Designing a Minibinder Against a Helix-Turn-Helix Regulator

The target is a helix-turn-helix transcriptional regulator from Enterobacterales, possibly a single domain of it.

Target sequence: MKILIIDECFYTRSGVNTYLNNSSCLNLMDVPTVKQATVAIHQFDPEVIIVNLTQYCRYGGHCPLLAQFLSCCLRAKVYIYLDASYPFSETPIPLTDSVSILAKRHLPELLQRLSSVSDEDISKPQSPYPASLFSPQEHKVMCYWMMEMPNYRIARKLNISDSTVYSHKRHITEKIKVRNRLELCFIYNVFKYLY

Starting binder, 84 residues: MDEEAFDAAVSGMSDEETERAVEAMAARVERAGGSVSPLTERDVRIVFAYARRQRGNVSARIRRLLELIIASPGSAAARRRRRR

Folding the sequences together gives this model.
Amino acid sequence: MKILIIDECFYTRSGVNTYLNNSSCLNLMDVPTVKQATVAIHQFDPEVIIVNLTQYCRYGGHCPLLAQFLSCCLRAKVYIYLDASYPFSETPIPLTDSVSILAKRHLPELLQRLSSVSDEDISKPQSPYPASLFSPQEHKVMCYWMMEMPNYRIARKLNISDSTVYSHKRHITEKIKVRNRLELCFIYNVFKYLY
Amino acid sequence: MDEEAFDAAVSGMSDEETERAVEAMAARVERAGGSVSPLTERDVRIVFAYARRQRGNVSARIRRLLELIIASPGSAAARRRRRR
Repeated sequence: MKILIIDECFYTRSGVNTYLNNSSCLNLMDVPTVKQATVAIHQFDPEVIIVNLTQYCRYGGHCPLLAQFLSCCLRAKVYIYLDASYPFSETPIPLTDSVSILAKRHLPELLQRLSSVSDEDISKPQSPYPASLFSPQEHKVMCYWMMEMPNYRIARKLNISDSTVYSHKRHITEKIKVRNRLELCFIYNVFKYLY
Repeated sequence: MDEEAFDAAVSGMSDEETERAVEAMAARVERAGGSVSPLTERDVRIVFAYARRQRGNVSARIRRLLELIIASPGSAAARRRRRR
């Protein structure tokens, strides 16, 4: 199984590589940046990608480099980890059929799973969350919400009731286990390139 | 991977000396409540070199030390704390 590891921090990248390097069925490559990862994906064709995207969650605005990187990941199972308090889940939260997100503090549990599984097991991931986590209405609500639009204005824009907007916001937060708008804003900077 | 950085960290150390150093580091981290802040960058390189030499034949204690290093928040911030 081919695994690509991406983290600007030498010690984290080296630690992950060292942890996984004890398995004879794993073929590892590591690079420090998303830019180098885009090139490495074409050459290495990884089945699994483990990537630190914390800095991109803090960066606002359009990021063509991140968008390009995520578009290159379509053939891989992607685990995004964040050096942050979010997510609070002990298991990876699926964002799509092939992309999941976890906190760095839970990275060892993922590494334990990857070091003990065969290529066949990884190539057949079982996810309870399909690629389309959000309905088209939920996606629109989320976009307006990120623009800080109040519920009554979202309701007018979408020709739905205020209570329906509130219900959509609740479903969004439950699906990705955000506790507030700030956590949603944090992950949305990456998430927006997945839909 | 830069294997030379890991080999350099343990240059002149026997396997027994390296193991003793790593066990002492594990003990320090355990006394610090699982925090890796007592470890220097050189200490971490020694841990990685040892683990690579053992090829998965490390004790549960040392495997836990690796896990704590990997899970530690902000490696740049962690380096600053270790240097201070």

The site on the target comprises a helix running from Phe10 to Asn22, a second helical stretch bearing Leu107, Pro108, Leu111 and Gln112, and nearby residues including Cys9, Asp83, Lys104 and Arg105. The structures and binding effects that follow, however plausible, are computed rather than measured. Each candidate carries mutations in the binder and is compared with the incumbent, the best design so far.

Problem. Tell me whether the Ser75 to Glu candidate gains or loses predicted affinity.

Solution. Neither; it stays about the same, and the incumbent stands. Ser75, in the binder's fifth helix, only grazes the target's Asp83, and Glu merely brushes Cys9 instead. The longer, charged side chain seems to find no useful partner.

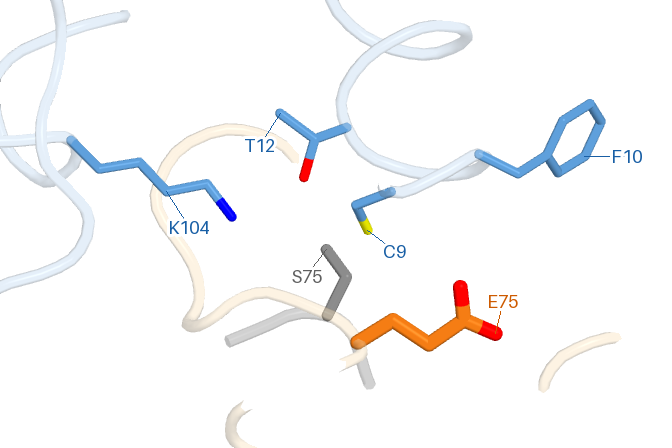
Ser75 to Glu near the target's Cys9, Phe10, Thr12 and Lys104, with the old side chain gray, the new one orange and target residues blue. The close-ups each come from a single predicted structure, whose polar contacts are dashed; the text counts only contacts that most of the models share.

Problem. Do Thr18 to Val, Glu67 to Gly and Ala71 to Ser together hurt binding?

Solution. Yes, they are predicted to hurt it. The binder's Glu67, in helix 4, hydrogen bonds to the target's Tyr19 and Gln112 and lies against Tyr19 and Pro108. Gly has no side chain to do this. Ser71 keeps alanine's contacts with Arg105 and Pro108, and binder position 18 stays clear of the target. Elsewhere, the binder's Arg52 loses its hydrogen bond to Asn17. Removing Glu67 is the likeliest cause, though it is not isolated here.

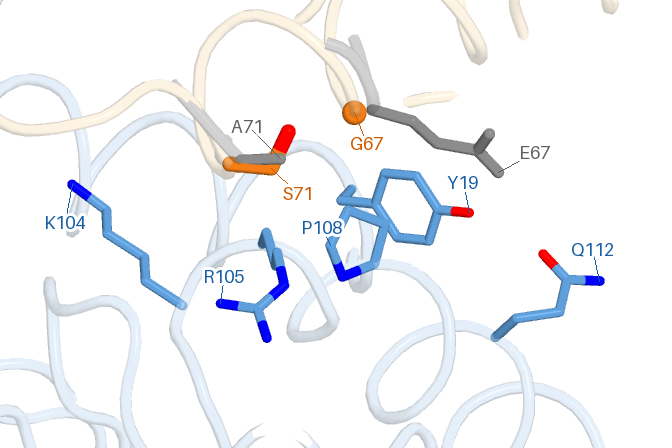
Ala71 to Ser and Glu67 to Gly beside the target's Tyr19, Arg105, Pro108 and Gln112.

Problem. What happens to affinity when Arg52 to Phe, Glu67 to Ile and Ala71 to Lys are introduced?

Solution. Predicted affinity falls sharply. No reliable bound structure emerges, so we can reason only from the old contacts. Phe cannot replace the hydrogen bond from Arg52, in helix 3, to the target's Asn17, nor can Ile replace those of Glu67. Lys71 would also bring positive charge near the target's Arg105. Any of these could contribute.

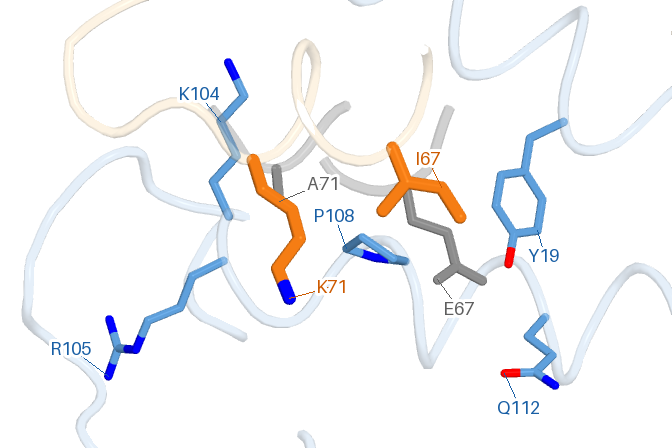
Glu67 to Ile and Ala71 to Lys with the target's Tyr19, Lys104, Arg105, Pro108 and Gln112.

Problem. If Arg63 to Ser were adopted, would it be worth keeping?

Solution. No, predicted binding declines steeply. Arg63, in helix 4, only skims the target's Tyr19 and Asn22, yet with Ser the binder has no dependable placement. Such light contacts do not explain the loss. Perhaps Arg63 steadies its own helix or Glu67, one turn away.

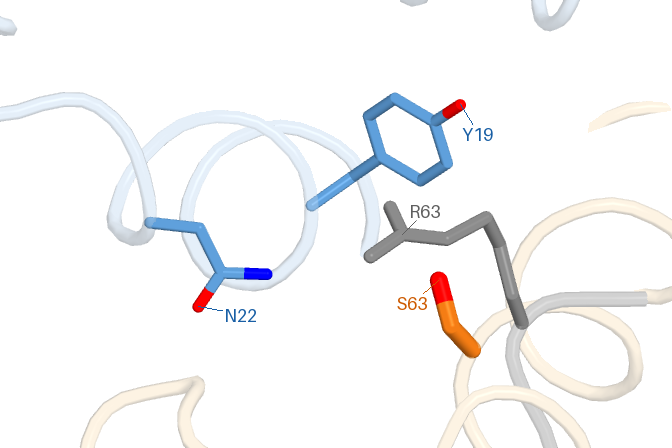
Arg63 to Ser near the target's Tyr19 and Asn22.

Problem. Do Glu67 to Gly, Ile70 to Phe and Ser75 to Asp leave binding intact?

Solution. No, they severely impair it in the prediction. Ile70, in helix 4, sits in a largely hydrophobic patch formed by the target's Gly15, Val16, Tyr19, Leu107 and Leu111. Phe keeps those contacts, reaches Pro108 and adds a backbone hydrogen bond to Lys104. But the Glu67 bonds vanish again, Asp75 only brushes Tyr11, and the binder's Met1 leaves Ser14 and Asn17. We cannot apportion blame, but new contacts evidently do not guarantee improvement.

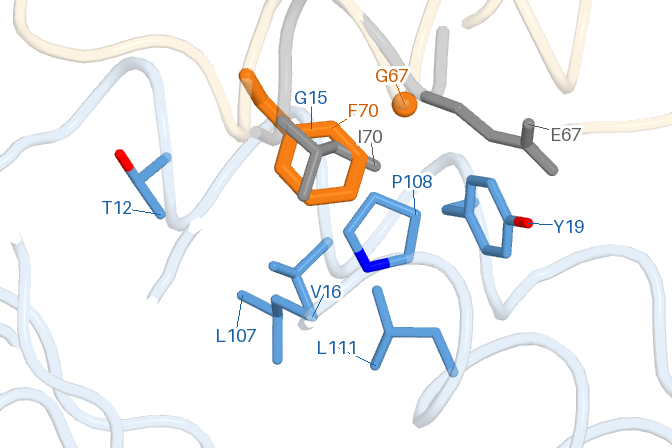
Ile70 to Phe and Glu67 to Gly among the target's Gly15, Val16, Tyr19, Leu107, Pro108 and Leu111.

Problem. Does the Arg55 to Gly candidate gain or lose affinity?

Solution. It gains predicted affinity and becomes the incumbent. Position 55, in the loop after helix 3, hardly meets the target's Asn22 before or after. However, the binder's Arg63 now settles against Tyr19. Glycine permits backbone angles that other residues resist, so it may ease the turn and help seat helix 4.

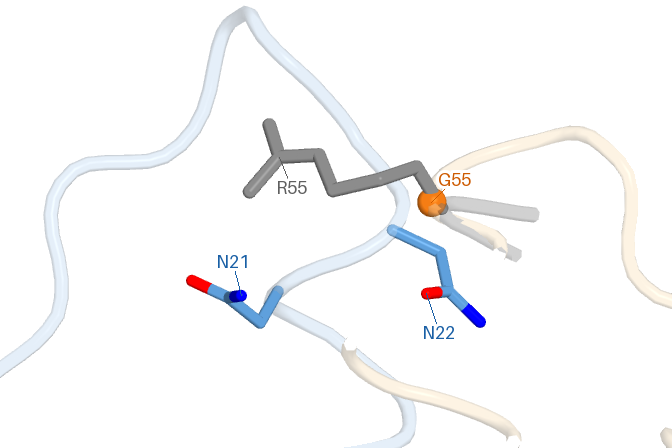
Arg55 to Gly near the target's Asn21 and Asn22.

Problem. Do Met1 to Ser, Phe6 to Tyr and Gln54 to Arg hurt binding?

Solution. Yes, the predicted harm is large. Met1 rests on the target's Ser14 and Asn17, and the shorter Ser lets go. Tyr6, in helix 1, retains phenylalanine's contacts with Phe10 and Ser14 and adds a hydrogen bond to Ser14, while position 54 remains out of contact. The binder's Asp2 gains a salt bridge to Arg13, but Arg52 leaves Asn17 and Thr18, and Phe48 also leaves Thr18. Those losses along the target helix apparently outweigh the gains.

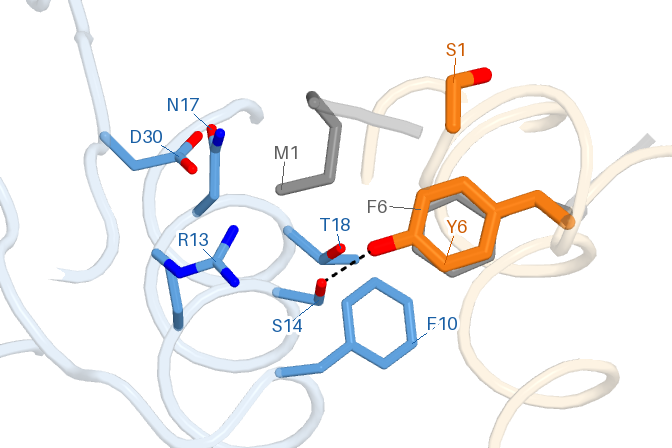
Phe6 to Tyr and Met1 to Ser beside the target's Phe10, Arg13, Ser14, Asn17 and Thr18.

Problem. What happens to affinity with Arg52 to Thr, Arg63 to Val and Pro73 to Asp?

Solution. It is expected to fall a long way, and no trustworthy complex is found. Short, branched side chains probably cannot reach as Arg52 does to the target's Asn17 and Thr18, or Arg63 to Tyr19. Asp73 also replaces a rigid loop proline close to the target's acidic Asp83. Their separate effects are unknown.

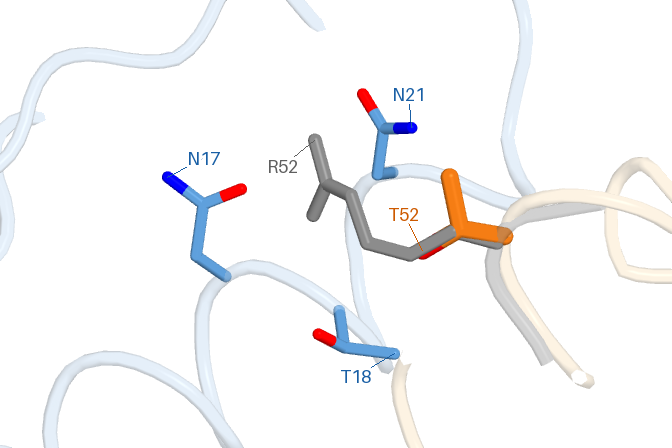
Arg52 to Thr, laid onto the earlier design's pose, with the target's Asn17, Thr18 and Asn21.

Problem. Would Glu67 to Lys be worth adopting?

Solution. No, modelled binding declines drastically, leaving no convincing pose. This time position 67 changes alone. Glutamate accepts hydrogen bonds from the target's Tyr19 and Gln112, whereas lysine's charged tip can only donate them. A need for an acceptor here would also fit the losing candidates that carried Gly or Ile.

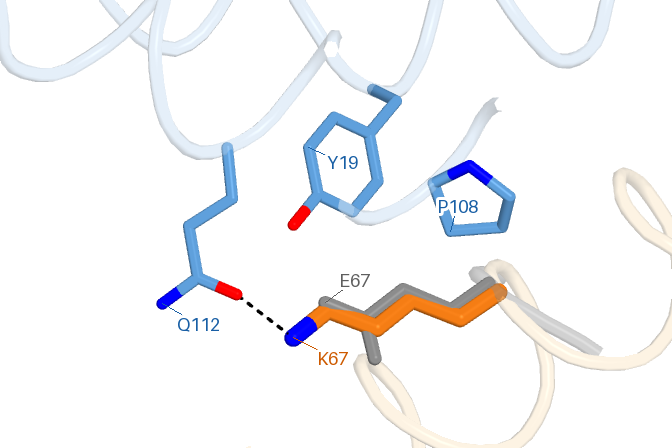
Glu67 to Lys facing the target's Tyr19, Pro108 and Gln112.

Problem. Do Leu68 to Gln, Ser72 to Ala and Ala77 to Leu leave binding intact?

Solution. Yes, and they are predicted to improve it, so all three join Gly55 in the incumbent. Position 68 makes no lasting contact either way. Loop position 72 keeps its hydrogen bond to the target's Lys104, which uses the backbone and needs no serine. In helix 5, Leu77 reaches the target's Tyr11, which Ala did not. Covering that aromatic ring is a plausible source of the gain, though this candidate alone cannot establish it.

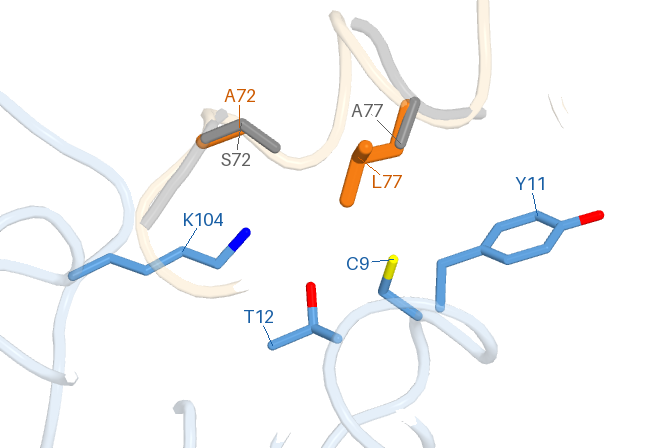
Ser72 to Ala and Ala77 to Leu near the target's Cys9, Tyr11, Thr12 and Lys104.

Problem. Tell me whether Gly74 to Ser gains or loses affinity.

Solution. It gains in the prediction, and Ser74 is carried forward. Gly74, at the start of helix 5, offers only a backbone hydrogen bond to the target's Asp83. Ser preserves it, adds hydrogen bonds to Asp83 and Lys104, and nestles against Cys9. A small hydroxyl can both donate and accept, which seems well suited to these oppositely charged neighbors.

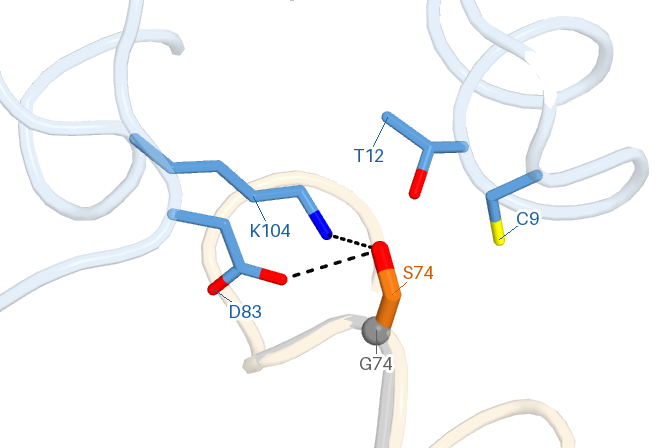
Gly74 to Ser among the target's Cys9, Thr12, Asp83 and Lys104.

Problem. Does Ile70 to Met hurt binding?

Solution. Yes, computed binding weakens, so Ile stays. Met still meets the target's Gly15, Val16, Tyr19 and Leu111 but loses Leu107. The binder's Gly56 gains a backbone hydrogen bond to Asn22, while Arg52 loses its bond to Asn17. Both side chains are hydrophobic, so shape probably decides, with branched Ile fitting better than flexible Met.

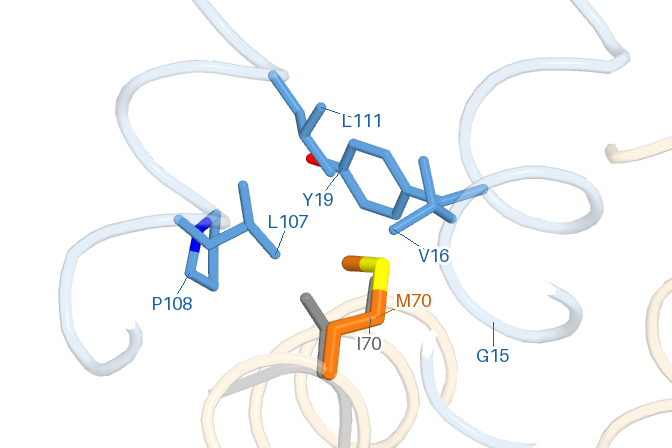
Ile70 to Met against the target's Gly15, Val16, Tyr19, Leu107, Pro108 and Leu111.

Problem. What happens to affinity when Met1 to Glu, Gly56 to Leu and Pro73 to Glu are introduced?

Solution. Predicted affinity plunges, and the binder's placement becomes uncertain. Glu1 puts a charge where Met lay against the target's Ser14 and Asn17. Leu56 may strain the loop beside Asn22, and Glu73 again swaps proline for an acid near Asp83. None can be singled out.

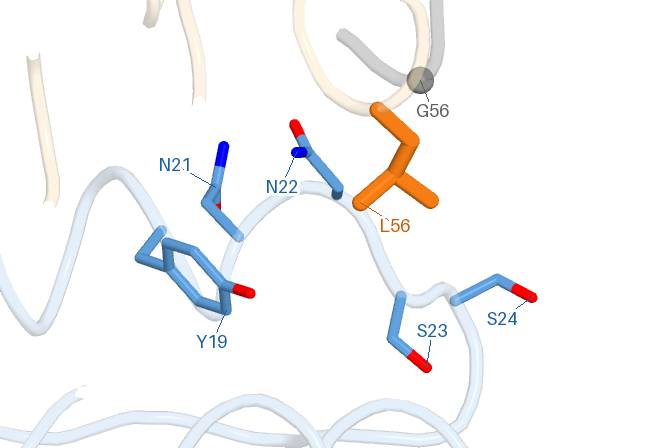
Gly56 to Leu, laid onto the earlier design's pose, near the target's Tyr19, Asn21, Asn22 and Ser23.

Problem. If Val44 to Leu were adopted, would it be worth keeping?

Solution. Not especially; predicted binding barely changes, and Val remains. Either side chain, projecting from helix 3, lies against the target's Tyr11, although the binder's Ser74 loses its hydrogen bond to Lys104 in this candidate. The position seems to tolerate a little more bulk without profiting from it.

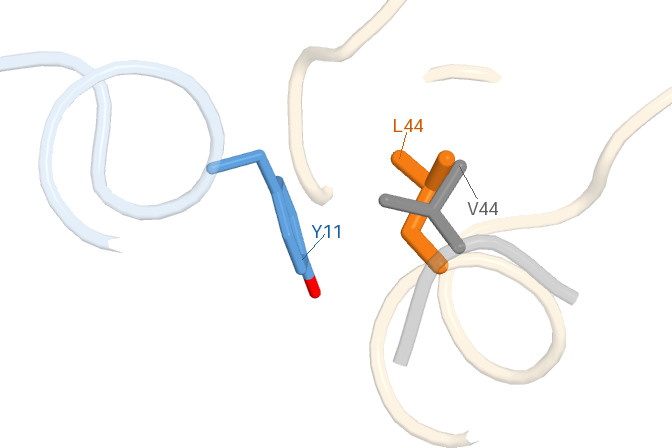
Val44 to Leu beside the target's Tyr11.

Problem. Does Leu66 to Phe leave binding intact?

Solution. No, it is predicted to impair it. Leu66, in helix 4, lightly touches the target's Thr18 and Tyr19, while Phe presses on both and on Gly15. Meanwhile the binder's Arg52 and Glu67 lose their hydrogen bonds to Asn17 and Gln112 respectively, and Ile70 leaves Val16. The ring may act as a wedge, displacing more valuable contacts.

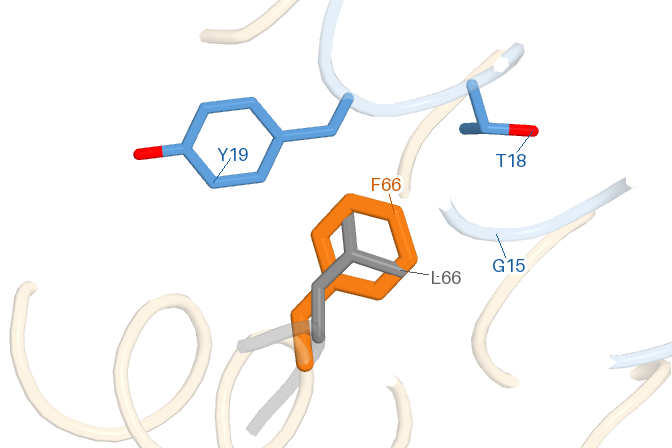
Leu66 to Phe against the target's Gly15, Thr18 and Tyr19.

Problem. Does the Leu77 to Ala candidate gain or lose affinity?

Solution. It loses predicted affinity, so Leu is retained. Ala scarcely reaches the target's Tyr11, where Leu made firm contact. This reversal isolates position 77 and supports the inference that leucine contributed to the earlier gain when it arrived with Gln68 and Ala72.

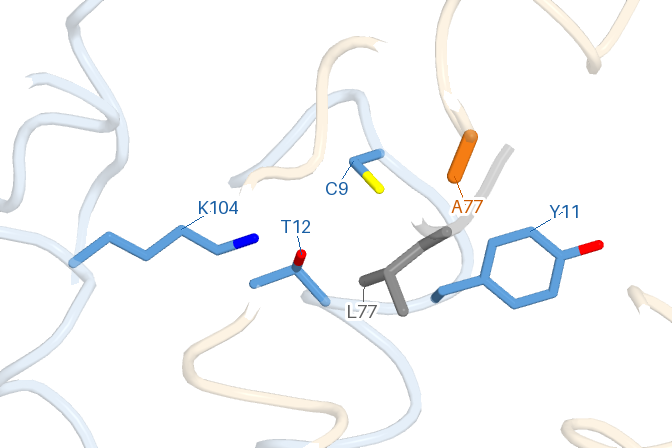
Leu77 to Ala near the target's Cys9, Tyr11, Thr12 and Lys104.

The best design overall carries Arg55 to Gly, Leu68 to Gln, Ser72 to Ala, Gly74 to Ser and Ala77 to Leu. It is predicted to bind far better than the starting binder, with a confidently modelled interface.

Final sequence: MDEEAFDAAVSGMSDEETERAVEAMAARVERAGGSVSPLTERDVRIVFAYARRQGGNVSARIRRLLEQIIAAPSSALARRRRRR

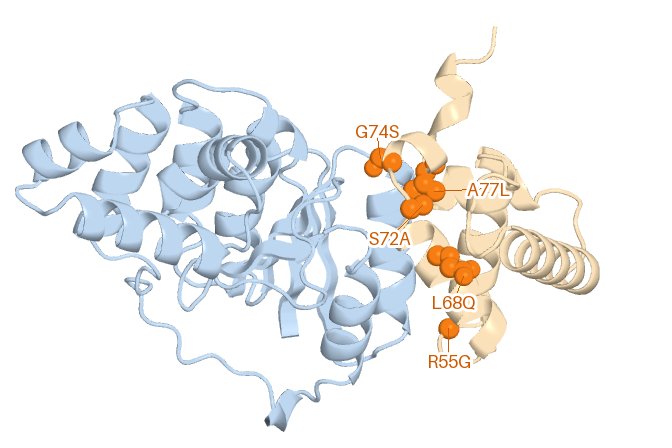
The final complex, with the target pale blue, the binder pale orange and side chains that differ from the start as orange spheres.

What, then, does this target want? The predictions favor hydrophobic cover for its Tyr11, supplied by the binder's Phe48, Leu77 and Val or Leu at 44, with hydrogen bonds from Glu41 and Arg45 alongside. They favor branched Ile70 in the patch between the target's Val16, Tyr19, Leu107 and Leu111, and an acceptor, Glu67, facing Tyr19 and Gln112. In the binder's loops and turns they favor Gly55 and a small hydroxyl at 74, between the target's Asp83 and Lys104, and along helix 4 they favor keeping Arg63 against Tyr19.

The binder's Met1, Arg52 and Pro73 also look worth preserving, though they were changed only in combinations. The predictions argue against reversing the charge at 67, shortening 63 or 77, and placing Met at 70 or an aromatic ring at 66. A new contact here tends to help only when the established ones survive.